# Nanobody mutants against a Bacillales DNA replication protein

A loop proline, met by framework and CDR3 side chains alike, is the most distinctive residue of this site on a DNA replication protein from Bacillales. The binder is a 114-residue nanobody. All structures and binding effects described here come from computation rather than experiment.

Target sequence: MISSILDLSNHFECAQGCVDGFILDGWTARECVCQQQRRLNARLQHAMIPEEFERATFAQYRTETSVQANMLKCMQRYLNQFAELLPQQQNGFGFMAAYGESRLRELKGAARAQAKAQHNNFGLGKTHLQIAAAKELIRRGFAVFCISDVAFMDELSRARAYNDDGVAVSRLLESAIRSDVLVWDDIGKAKPSDYRLDMYYQIINERYKAKRPIIFSSNEDSETLSERIGDAAASRLLGMARGNTFTVEGKDFRLTGGERA

Starting nanobody: QVQLQESGGGLVQAGGSLRLSCAASGSIGSIDTMGWYRQAPGKQREFVAISRGSYTDYAGSVKGRFTISRDNAKNTVYLQMNSLEPEDTAVYYCNVRVGGDNYWGQGTQVTVSA

The predicted pose of the binder on its target:
């Protein structure tokens, strides 16, 4: 049912013969039954879901490892509790690394190669699960906005340079702050700058104050995330996801000698 | 400031029905979400039902027995409670979300006798 509703959003044509979602009845207009589908289509379009994840669903998420099975279960549990969590301060969700990517950058040679092998988070499908969650929340009527950290921070930086009295920056910030749910992929990946630290704080603090959930993923751990996005922003983000943060670590079974814990 | 007034609580025998109402007033703009939560003695407050646009959701323990509805013109949300059980005994709270701010009513007592 969920996937068929979302699949139909791309090719919807009303069977009632309405005009833009309205049925004329003498001198009045009333909403056609298709308005629900038109609103769904609009929310999907506004969410900015990347094309490569357009078909991401929970059913298509591959659970080849126990880590992936646990990640799926955690996300589904969060969504099952979403209405209960929504009025609370702790209404967010997060995937994080056990060993932050920034720590890997400080290692050299064999030590770095060994650390990468031990702490490999590649291929776990965090983005797939985040998009599947976004689509379910969109089906529930929530306005969801999806951002990739590097792309969004680069876009903010470019918009800062416009001679438009800050209008482009304000529009981008409004989308990230005012959506019912913000899905933030790979937060902390962009290189820090004073401007970007201010933008992280502004977005996260405003959502924190308004109790607007953030579903995030990061390849950083809690300490290295603070270094990448700022202490105050990280503290608020992690506080919102308290009780719904899953620390993920993928290990290649073959690289560890074939044993499993 | 947003004020919420619940009504419709009371004492009812098991198998009976009640209808709760919650009217929102004051400095209200567009109401995003309206919902019902409850708290039994000695327990934590728990989710009952939520309404957002055409989307509704219910706690598993009340699904099929309770129905949430809303009248946007009156900024009022209702909870129709059928087939009541003693386990439904609690203080029922209205919650309204406006621009991300949560507002809570004072609660109305529902008591279901065996």
């Amino acid at each position: 049912m969920i996937s068929s509703i979302l699949d139909l959003s791309n090719h919807f044509e009303c069977a009632q013969g309405c005009v833009d979602g309205f049925i004329l009845d003498g001198w009045t207009a009333r909403e056609c039954v298709c308005q629900q589908q038109r609103r769904l289509n609009a929310r999907l379009q506004h969410a900015m879901i990347p094309e490569e994840f357009e078909r991401a669903t929970f059913a298509q998420y591959r659970t080849e490892t126990s880590v992936q099975a646990n990640m799926l279960k955690c996300m589904q549990r969060y969504l099952n509790q979403f209405a209960e969590l929504l009025p609370q301060q702790q209404n967010g969700f997060g995937f994080m690394a056990a060993y932050g990517e920034s720590r890997l950058r400080e290692l050299k040679g064999a030590a770095r190669a060994q650390a990468k092998a031990q702490h490999n988070n590649f291929g776990l499908g965090k983005t797939h699960l985040q998009i599947a969650a976004a689509k379910e929340l969109i089906r529930r009527g929530f306005a969801v906005f999806c951002i990739s950290d590097v792309a969004f921070m680069d876009e903010l930086s470019r918009a800062r340079a416009y001679n438009d009295d800050g209008v482009a920056v304000s529009r981008l910030l409004e989308s990230a702050i005012r959506s019912d749910v913000l899905v933030w992929d790979d937060i902390g990946k962009a290189k820090p700058s004073d401007y970007r630290l201010d933008m992280y704080y502004q977005i996260i603090n405003e959502r924190y104050k308004a109790k607007r959930p953030i579903i995030f993923s990061s390849n950083e751990d809690s300490e290295t995330l603070s270094e990448r996005i700022g202490d105050a922003a990280a503290s608020r983000l992690l506080g919102m996801a308290r009780g719904n943060t899953f620390t993920v670590e993928g290990k290649d079974f073959r690289l560890t000698g074939g044993e499993r814990a | 400031q947003v004020q919420l007034q619940e009504s419709g609580g009371g004492l009812v025998q098991a198998g009976g029905s009640l209808r709760l109402s919650c009217a929102a007033s004051g400095s209200i703009g567009s109401i995003d979400t309206m919902g019902w939560y409850r708290q039994a003695p000695g327990k934590q407050r728990e989710f009952v039902a939520i309404s957002r646009g055409s989307y509704t959701d219910y706690a598993g323990s009340v699904k099929g027995r309770f129905t949430i509805s809303r009248d946007n013109a009156k900024n009022t949300v209702y909870l129709q409670m059928n087939s009541l059980e003693p386990e439904d005994t609690a203080v029922y709270y209205c919650n309204v979300r406006v621009g991300g701010d949560n507002y809570w009513g004072q609660g109305t007592q529902v008591t279901v006798s065996a």

Numbering runs sequentially along each chain and follows no antibody scheme. In the starting model, binder Y37, N102 and W104 rest against the proline, target P87, while binder F47 and I50 cover the helical target residue A83. CDR2 reaches target R140 through F142 and D180, and CDR3 also meets target L86 and R212.

Mutant 1. S54D/N95L changes a CDR2 serine that grazes target Q36 and a CDR3 asparagine that grazes target P87. For S54D/N95L, predicted binding to the target is higher, and this becomes the working design. D54 lies against target Q36, hydrogen bonds to it and forms a salt bridge with target R39, while L95 settles on the proline. An acid beside arginine and a hydrocarbon beside a proline ring are both plausible gains, but their shares cannot be separated here.

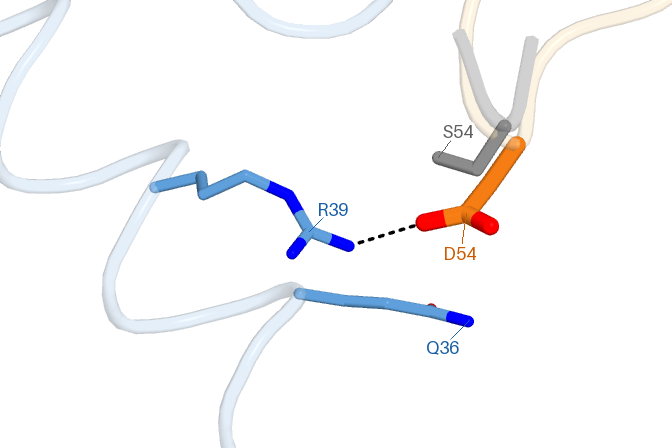
S54D near target Q36 and R39, with the old side chain gray, the new one orange and target residues blue. Only one of the repeated predictions is pictured each time, with dashes for its possible hydrogen bonds; the discussion ignores those that don't recur across predictions.

Mutant 2. D54W/G99Q replaces the aspartate paired with target Q36 and R39, and a CDR3 glycine whose backbone hydrogen bonds to target R212. The prediction for D54W/G99Q is worse, and neither mutation is kept. Q99 preserves the backbone bond. W54 spreads over target Q36, R39, L40 and G141 and bonds to the backbone of target R139, but the salt bridge is gone and binder R52 now sits near the like charge of target R43. Broader contact may not make up for poorer charge matching.

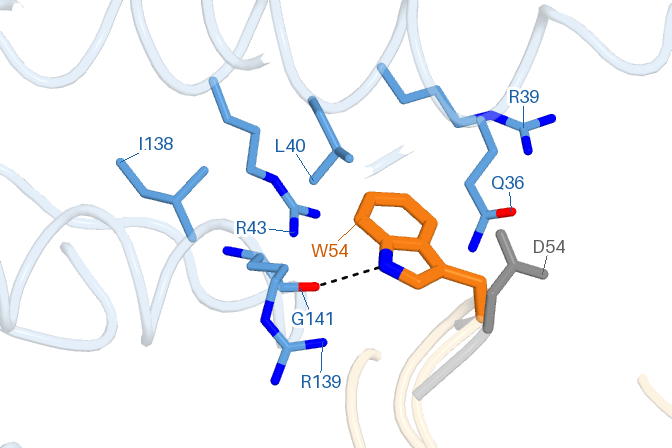
D54W among target Q36, R39, L40, R43, R139 and G141.

Mutant 3. D54G removes the side chain that engages target Q36 and R39. Modelled affinity declines from that of the working design, so D54 stays. Glycine only brushes target Q36. This single mutation shows that the aspartate contributes, probably through its polar contacts, although glycine may also loosen the loop.

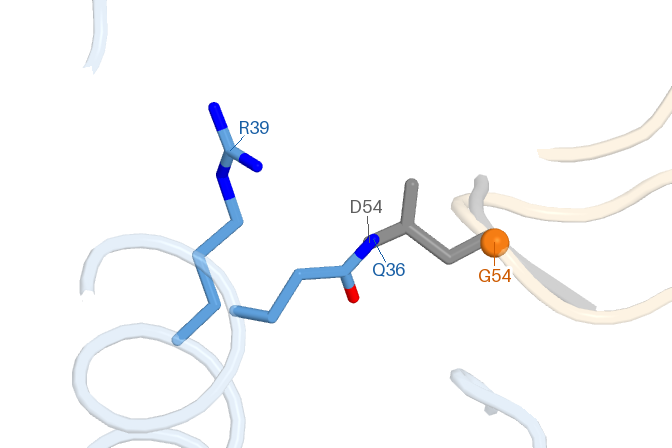
D54G beside target Q36 and R39.

Mutant 4. N102Q lengthens a CDR3 amide that rests on target P87. For N102Q, computed binding is higher, and the mutation joins the working design. Q102 still lies on the proline and now also hydrogen bonds to its backbone. The extra methylene seems to give the amide the reach it needs.

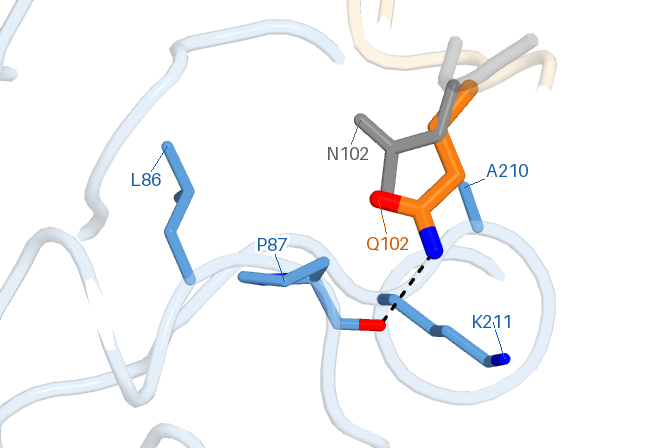
N102Q with target L86, P87, A210 and K211.

Mutant 5. R52H/Q102F alters that glutamine and a CDR2 arginine, which lies across target G141 and F142, bonds to the G141 backbone and forms a salt bridge with target D180. The prediction for the pair is far worse, and it is dropped. H52 keeps the arginine's contacts except the salt bridge, and F102 touches target L86 and P87 without a hydrogen bond. Binder R97 leaves target L86 to pair with D180. That exchange apparently does not offset the lost polar contacts, and either mutation could be responsible.

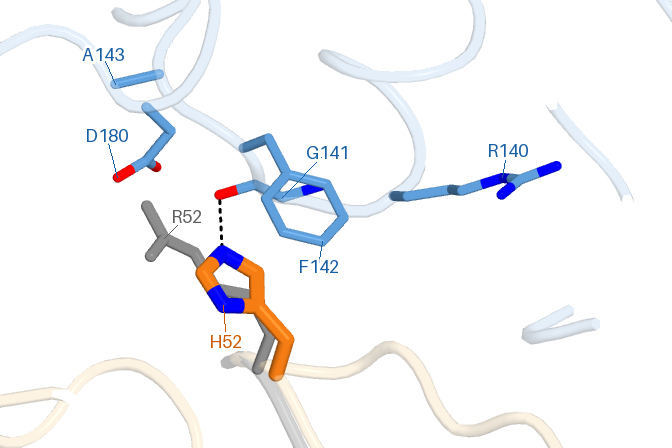
R52H near target G141, F142 and D180.

Mutant 6. G100V/Q102E changes a CDR3 glycine that skims target A210 and R212, along with the glutamine bonded to target P87. Expected affinity falls far below that of the working design, which is retained. The mutant cannot be placed reliably on the target, so no contacts explain the loss. Valine may restrict the loop, and a charged glutamate cannot donate a hydrogen bond to the proline carbonyl.

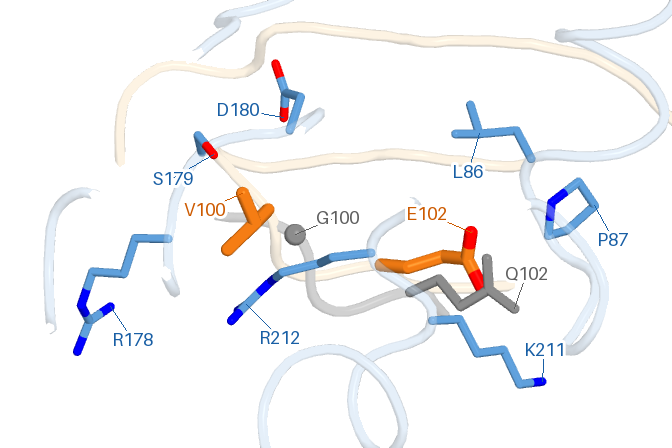
G100V/Q102E with target L86, P87, R178, K211 and R212.

Mutant 7. D54G/L95A trims the aspartate facing target Q36 and R39 and the leucine on target P87. For D54G/L95A, predicted binding is much lower, and the pair is discarded. Neither new residue holds a steady contact, and binder Q102 loses its bond to the proline backbone. The drop exceeds that of D54G alone, which suggests that leucine's bulk matters, perhaps by supporting the residues around the proline.

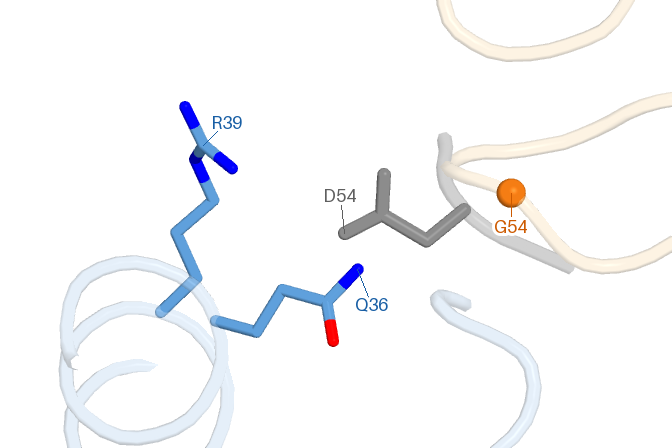
The D54G mutation of this pair, with target Q36 and R39.

Mutant 8. L95V/G99E shortens the leucine on target P87 and puts an acid in place of the glycine bonded to target R212. The computed verdict is far worse, leaving the working design unchanged. V95 has no lasting target contact, while E99 makes backbone hydrogen bonds to target R178 and R212 but no salt bridge. A need for bulk at position 95 would fit mutant 7 as well, though the glutamate may share the blame.

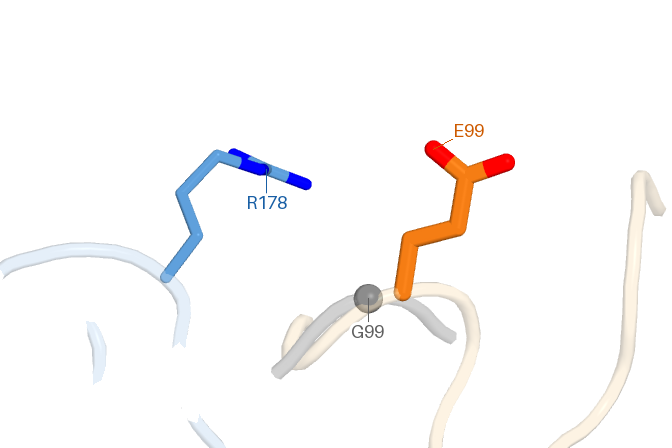
G99E beside target R178.

Mutant 9. G99D places a shorter acid at the glycine whose backbone meets target R212. Modelled affinity shows no real departure from the working design, which keeps its glycine. D99 makes the same backbone bond and adds nothing through its side chain, so this position appears to act mainly through the main chain.

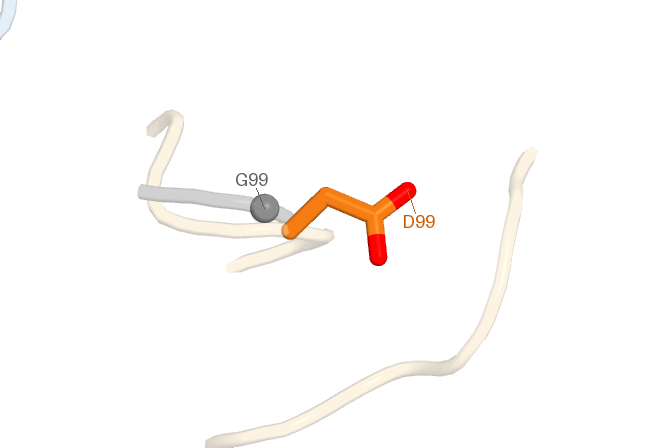
G99D, with no target residue near enough to be drawn.

Mutant 10. R52E reverses the charge of the residue that contacts target G141, F142 and D180. For R52E, expected binding is much lower, and arginine stays. No dependable arrangement of the complex emerges. A likely cause is that glutamate turns attraction to target D180 into repulsion.

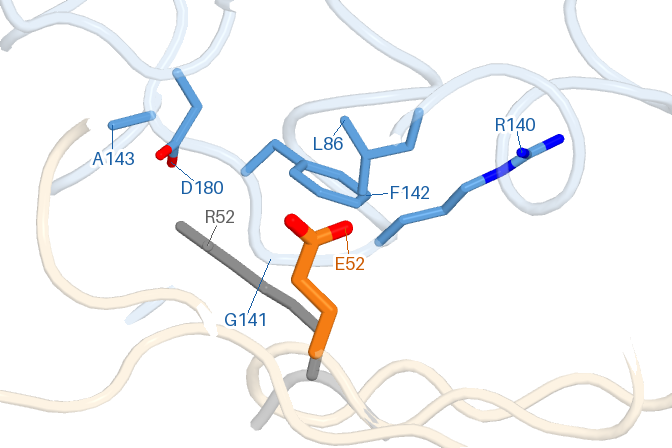
R52E laid onto the earlier design's pose, near target G141, F142 and D180.

Mutant 11. D57S/R97V replaces a CDR2 aspartate at the edge of target A83 and a CDR3 arginine that leans on target L86 and bonds to the backbone of target K211. The prediction is far worse, and neither is carried forward. Both new side chains lack steady contacts. Binder G99 and D101 gain bonds to target R178, but binder L95 leaves the proline and Q102 moves its hydrogen bond from target P87 to L86. Losing a large residue at 97 may unsettle CDR3, although D57S cannot be excluded.

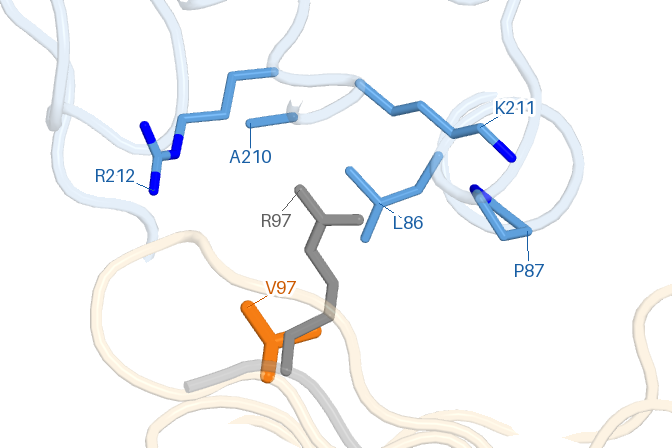
R97V with target L86, P87, K211 and R212.

Mutant 12. R52L/Y55F removes the charge paired with target D180 and the hydroxyl of a CDR2 tyrosine lying on target R140. Computed affinity declines steeply from the working design, and the pair is set aside. The model offers no trustworthy placement from which to read contacts. Loss of the arginine would agree with mutants 5 and 10, while the effect of Y55F alone is unknown.

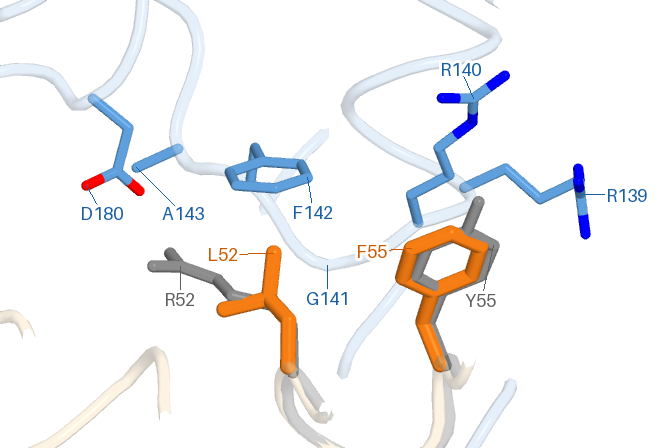
R52L/Y55F laid onto the earlier design's pose, with target R140, G141, F142 and D180.

Mutant 13. R97Y/D101E changes the arginine at target L86 and K211, and a CDR3 aspartate that forms a salt bridge with target R212. For R97Y/D101E, predicted binding is about steady, and the working design stands. Y97 rests on target L86 and bonds to its backbone, E101 keeps the salt bridge, and binder Y55 gains a hydrogen bond to target R140. Each replacement seems to do roughly the job of its predecessor.

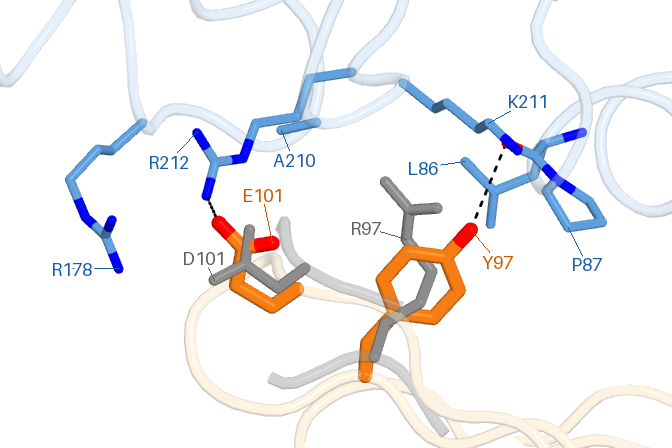
R97Y/D101E among target L86, P87, R178, K211 and R212.

Mutant 14. D101E, now alone, lengthens the acid paired with target R212. The computed verdict is worse, so aspartate remains. E101 loses the salt bridge and only grazes that arginine. Since glutamate keeps the bridge alongside Y97, its placement probably depends on the surrounding loop, and matching charge is not enough.

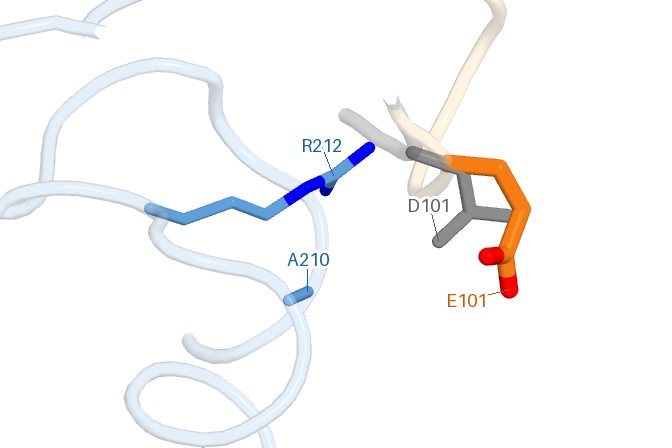
D101E near target A210 and R212.

Mutant 15. R97Y alone exchanges the arginine at target L86 and K211 for an aromatic ring. Expected affinity stays level with the working design, and the mutation is not adopted. Y97 still covers target L86, which suggests that bulk matters more than charge here. Binder G99 switches its backbone bond from target R212 to R178, and binder D54 loses its salt bridge to target R39, so that bridge may be only part of the aspartate's value.

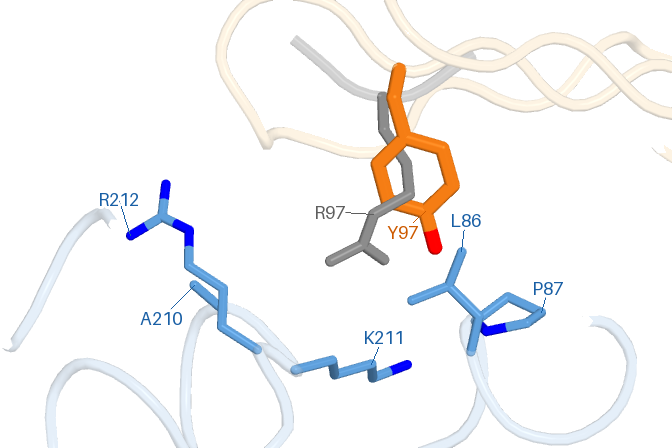
R97Y beside target L86, P87, K211 and R212.

Mutant 16. R52D puts a short acid in place of the arginine that spans target G141, F142 and D180. For R52D, modelled binding is much lower, and R52 is kept. The complex has no well-defined arrangement. As with glutamate, a lost salt bridge and repulsion from target D180 are the likely causes.

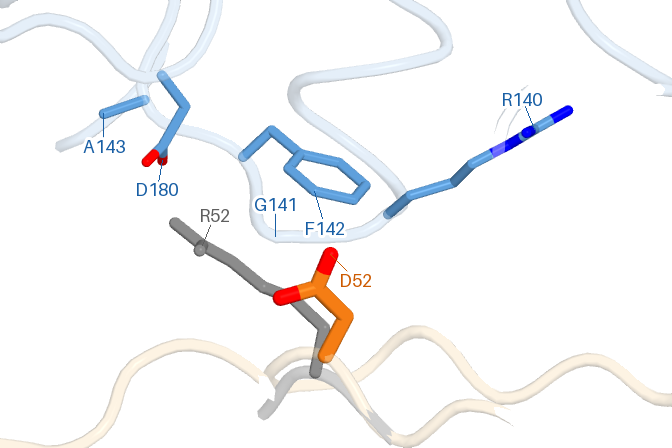
R52D laid onto the earlier design's pose, with target G141, F142 and D180.

Mutant 17. T56I/D57E changes a CDR2 threonine with no steady target contact and the aspartate that skims target A83. The prediction is better, and both enter the working design. I56 also lacks steady contact, and E57 only brushes target N80, A83 and R140. In CDR3, G99 trades its backbone bond from target R212 to R178, D101 gains a salt bridge with target R178, and L95 comes off the proline. The mutated residues' own contacts do not explain the gain, which may be indirect and cannot be assigned to either.

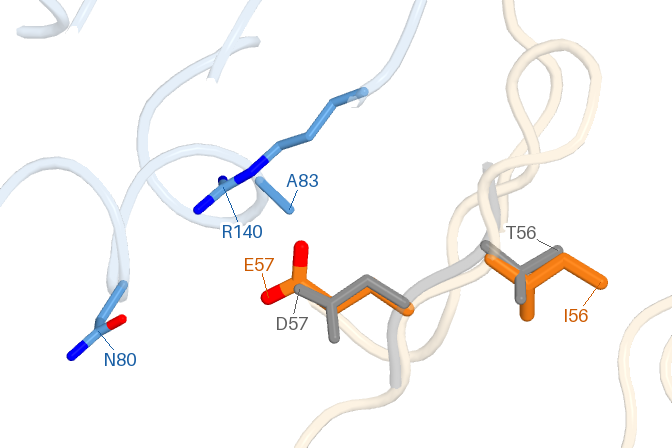
T56I/D57E near target N80, A83 and R140.

The best design overall is S54D/T56I/D57E/N95L/N102Q. It is predicted to bind far better than the starting nanobody, and its interface is modelled with confidence.

Final nanobody: QVQLQESGGGLVQAGGSLRLSCAASGSIGSIDTMGWYRQAPGKQREFVAISRGDYIEYAGSVKGRFTISRDNAKNTVYLQMNSLEPEDTAVYYCLVRVGGDQYWGQGTQVTVSA

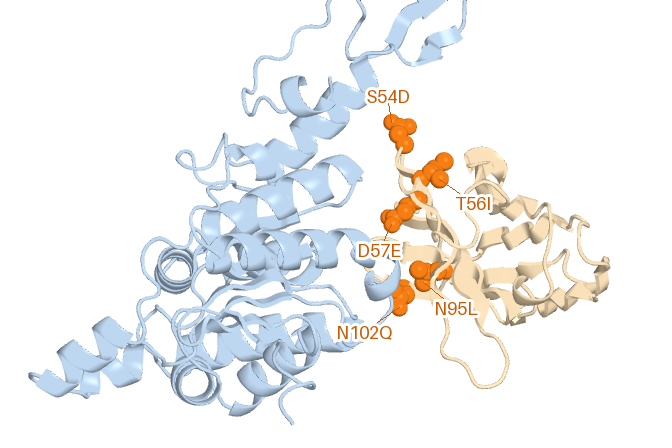
The final complex, with the target pale blue, the binder pale orange and side chains that differ from the start shown as orange spheres.

In CDR2, the predictions favor arginine at binder position 52, where it can lie across target G141 and F142 and reach D180. Every mutant lacking it fares far worse. Aspartate is preferred at 54, facing target Q36 and R39, and I56 with E57 is favored as a pair for unclear reasons. Framework Y37, F47 and W104, with CDR2 I50, cover target A83, E84 and P87 in both the starting and final models, though none is tested by mutation.

In CDR3, the predictions favor glutamine at 102 to bond to the backbone of target P87, aspartate at 101 to pair with target R178 and R212, and a large side chain at 97, arginine or tyrosine, on target L86. Leucine is preferred at 95, even though its contact with the proline does not persist. Glycines suffice at 99 and 100, which bond through their backbones. The changes to avoid, by these predictions, are acids at 52, glycine at 54, a lone D101E and probably smaller side chains at 95. W54, V97, V100, and F or E at 102 are also suspect, but each is seen only alongside another mutation.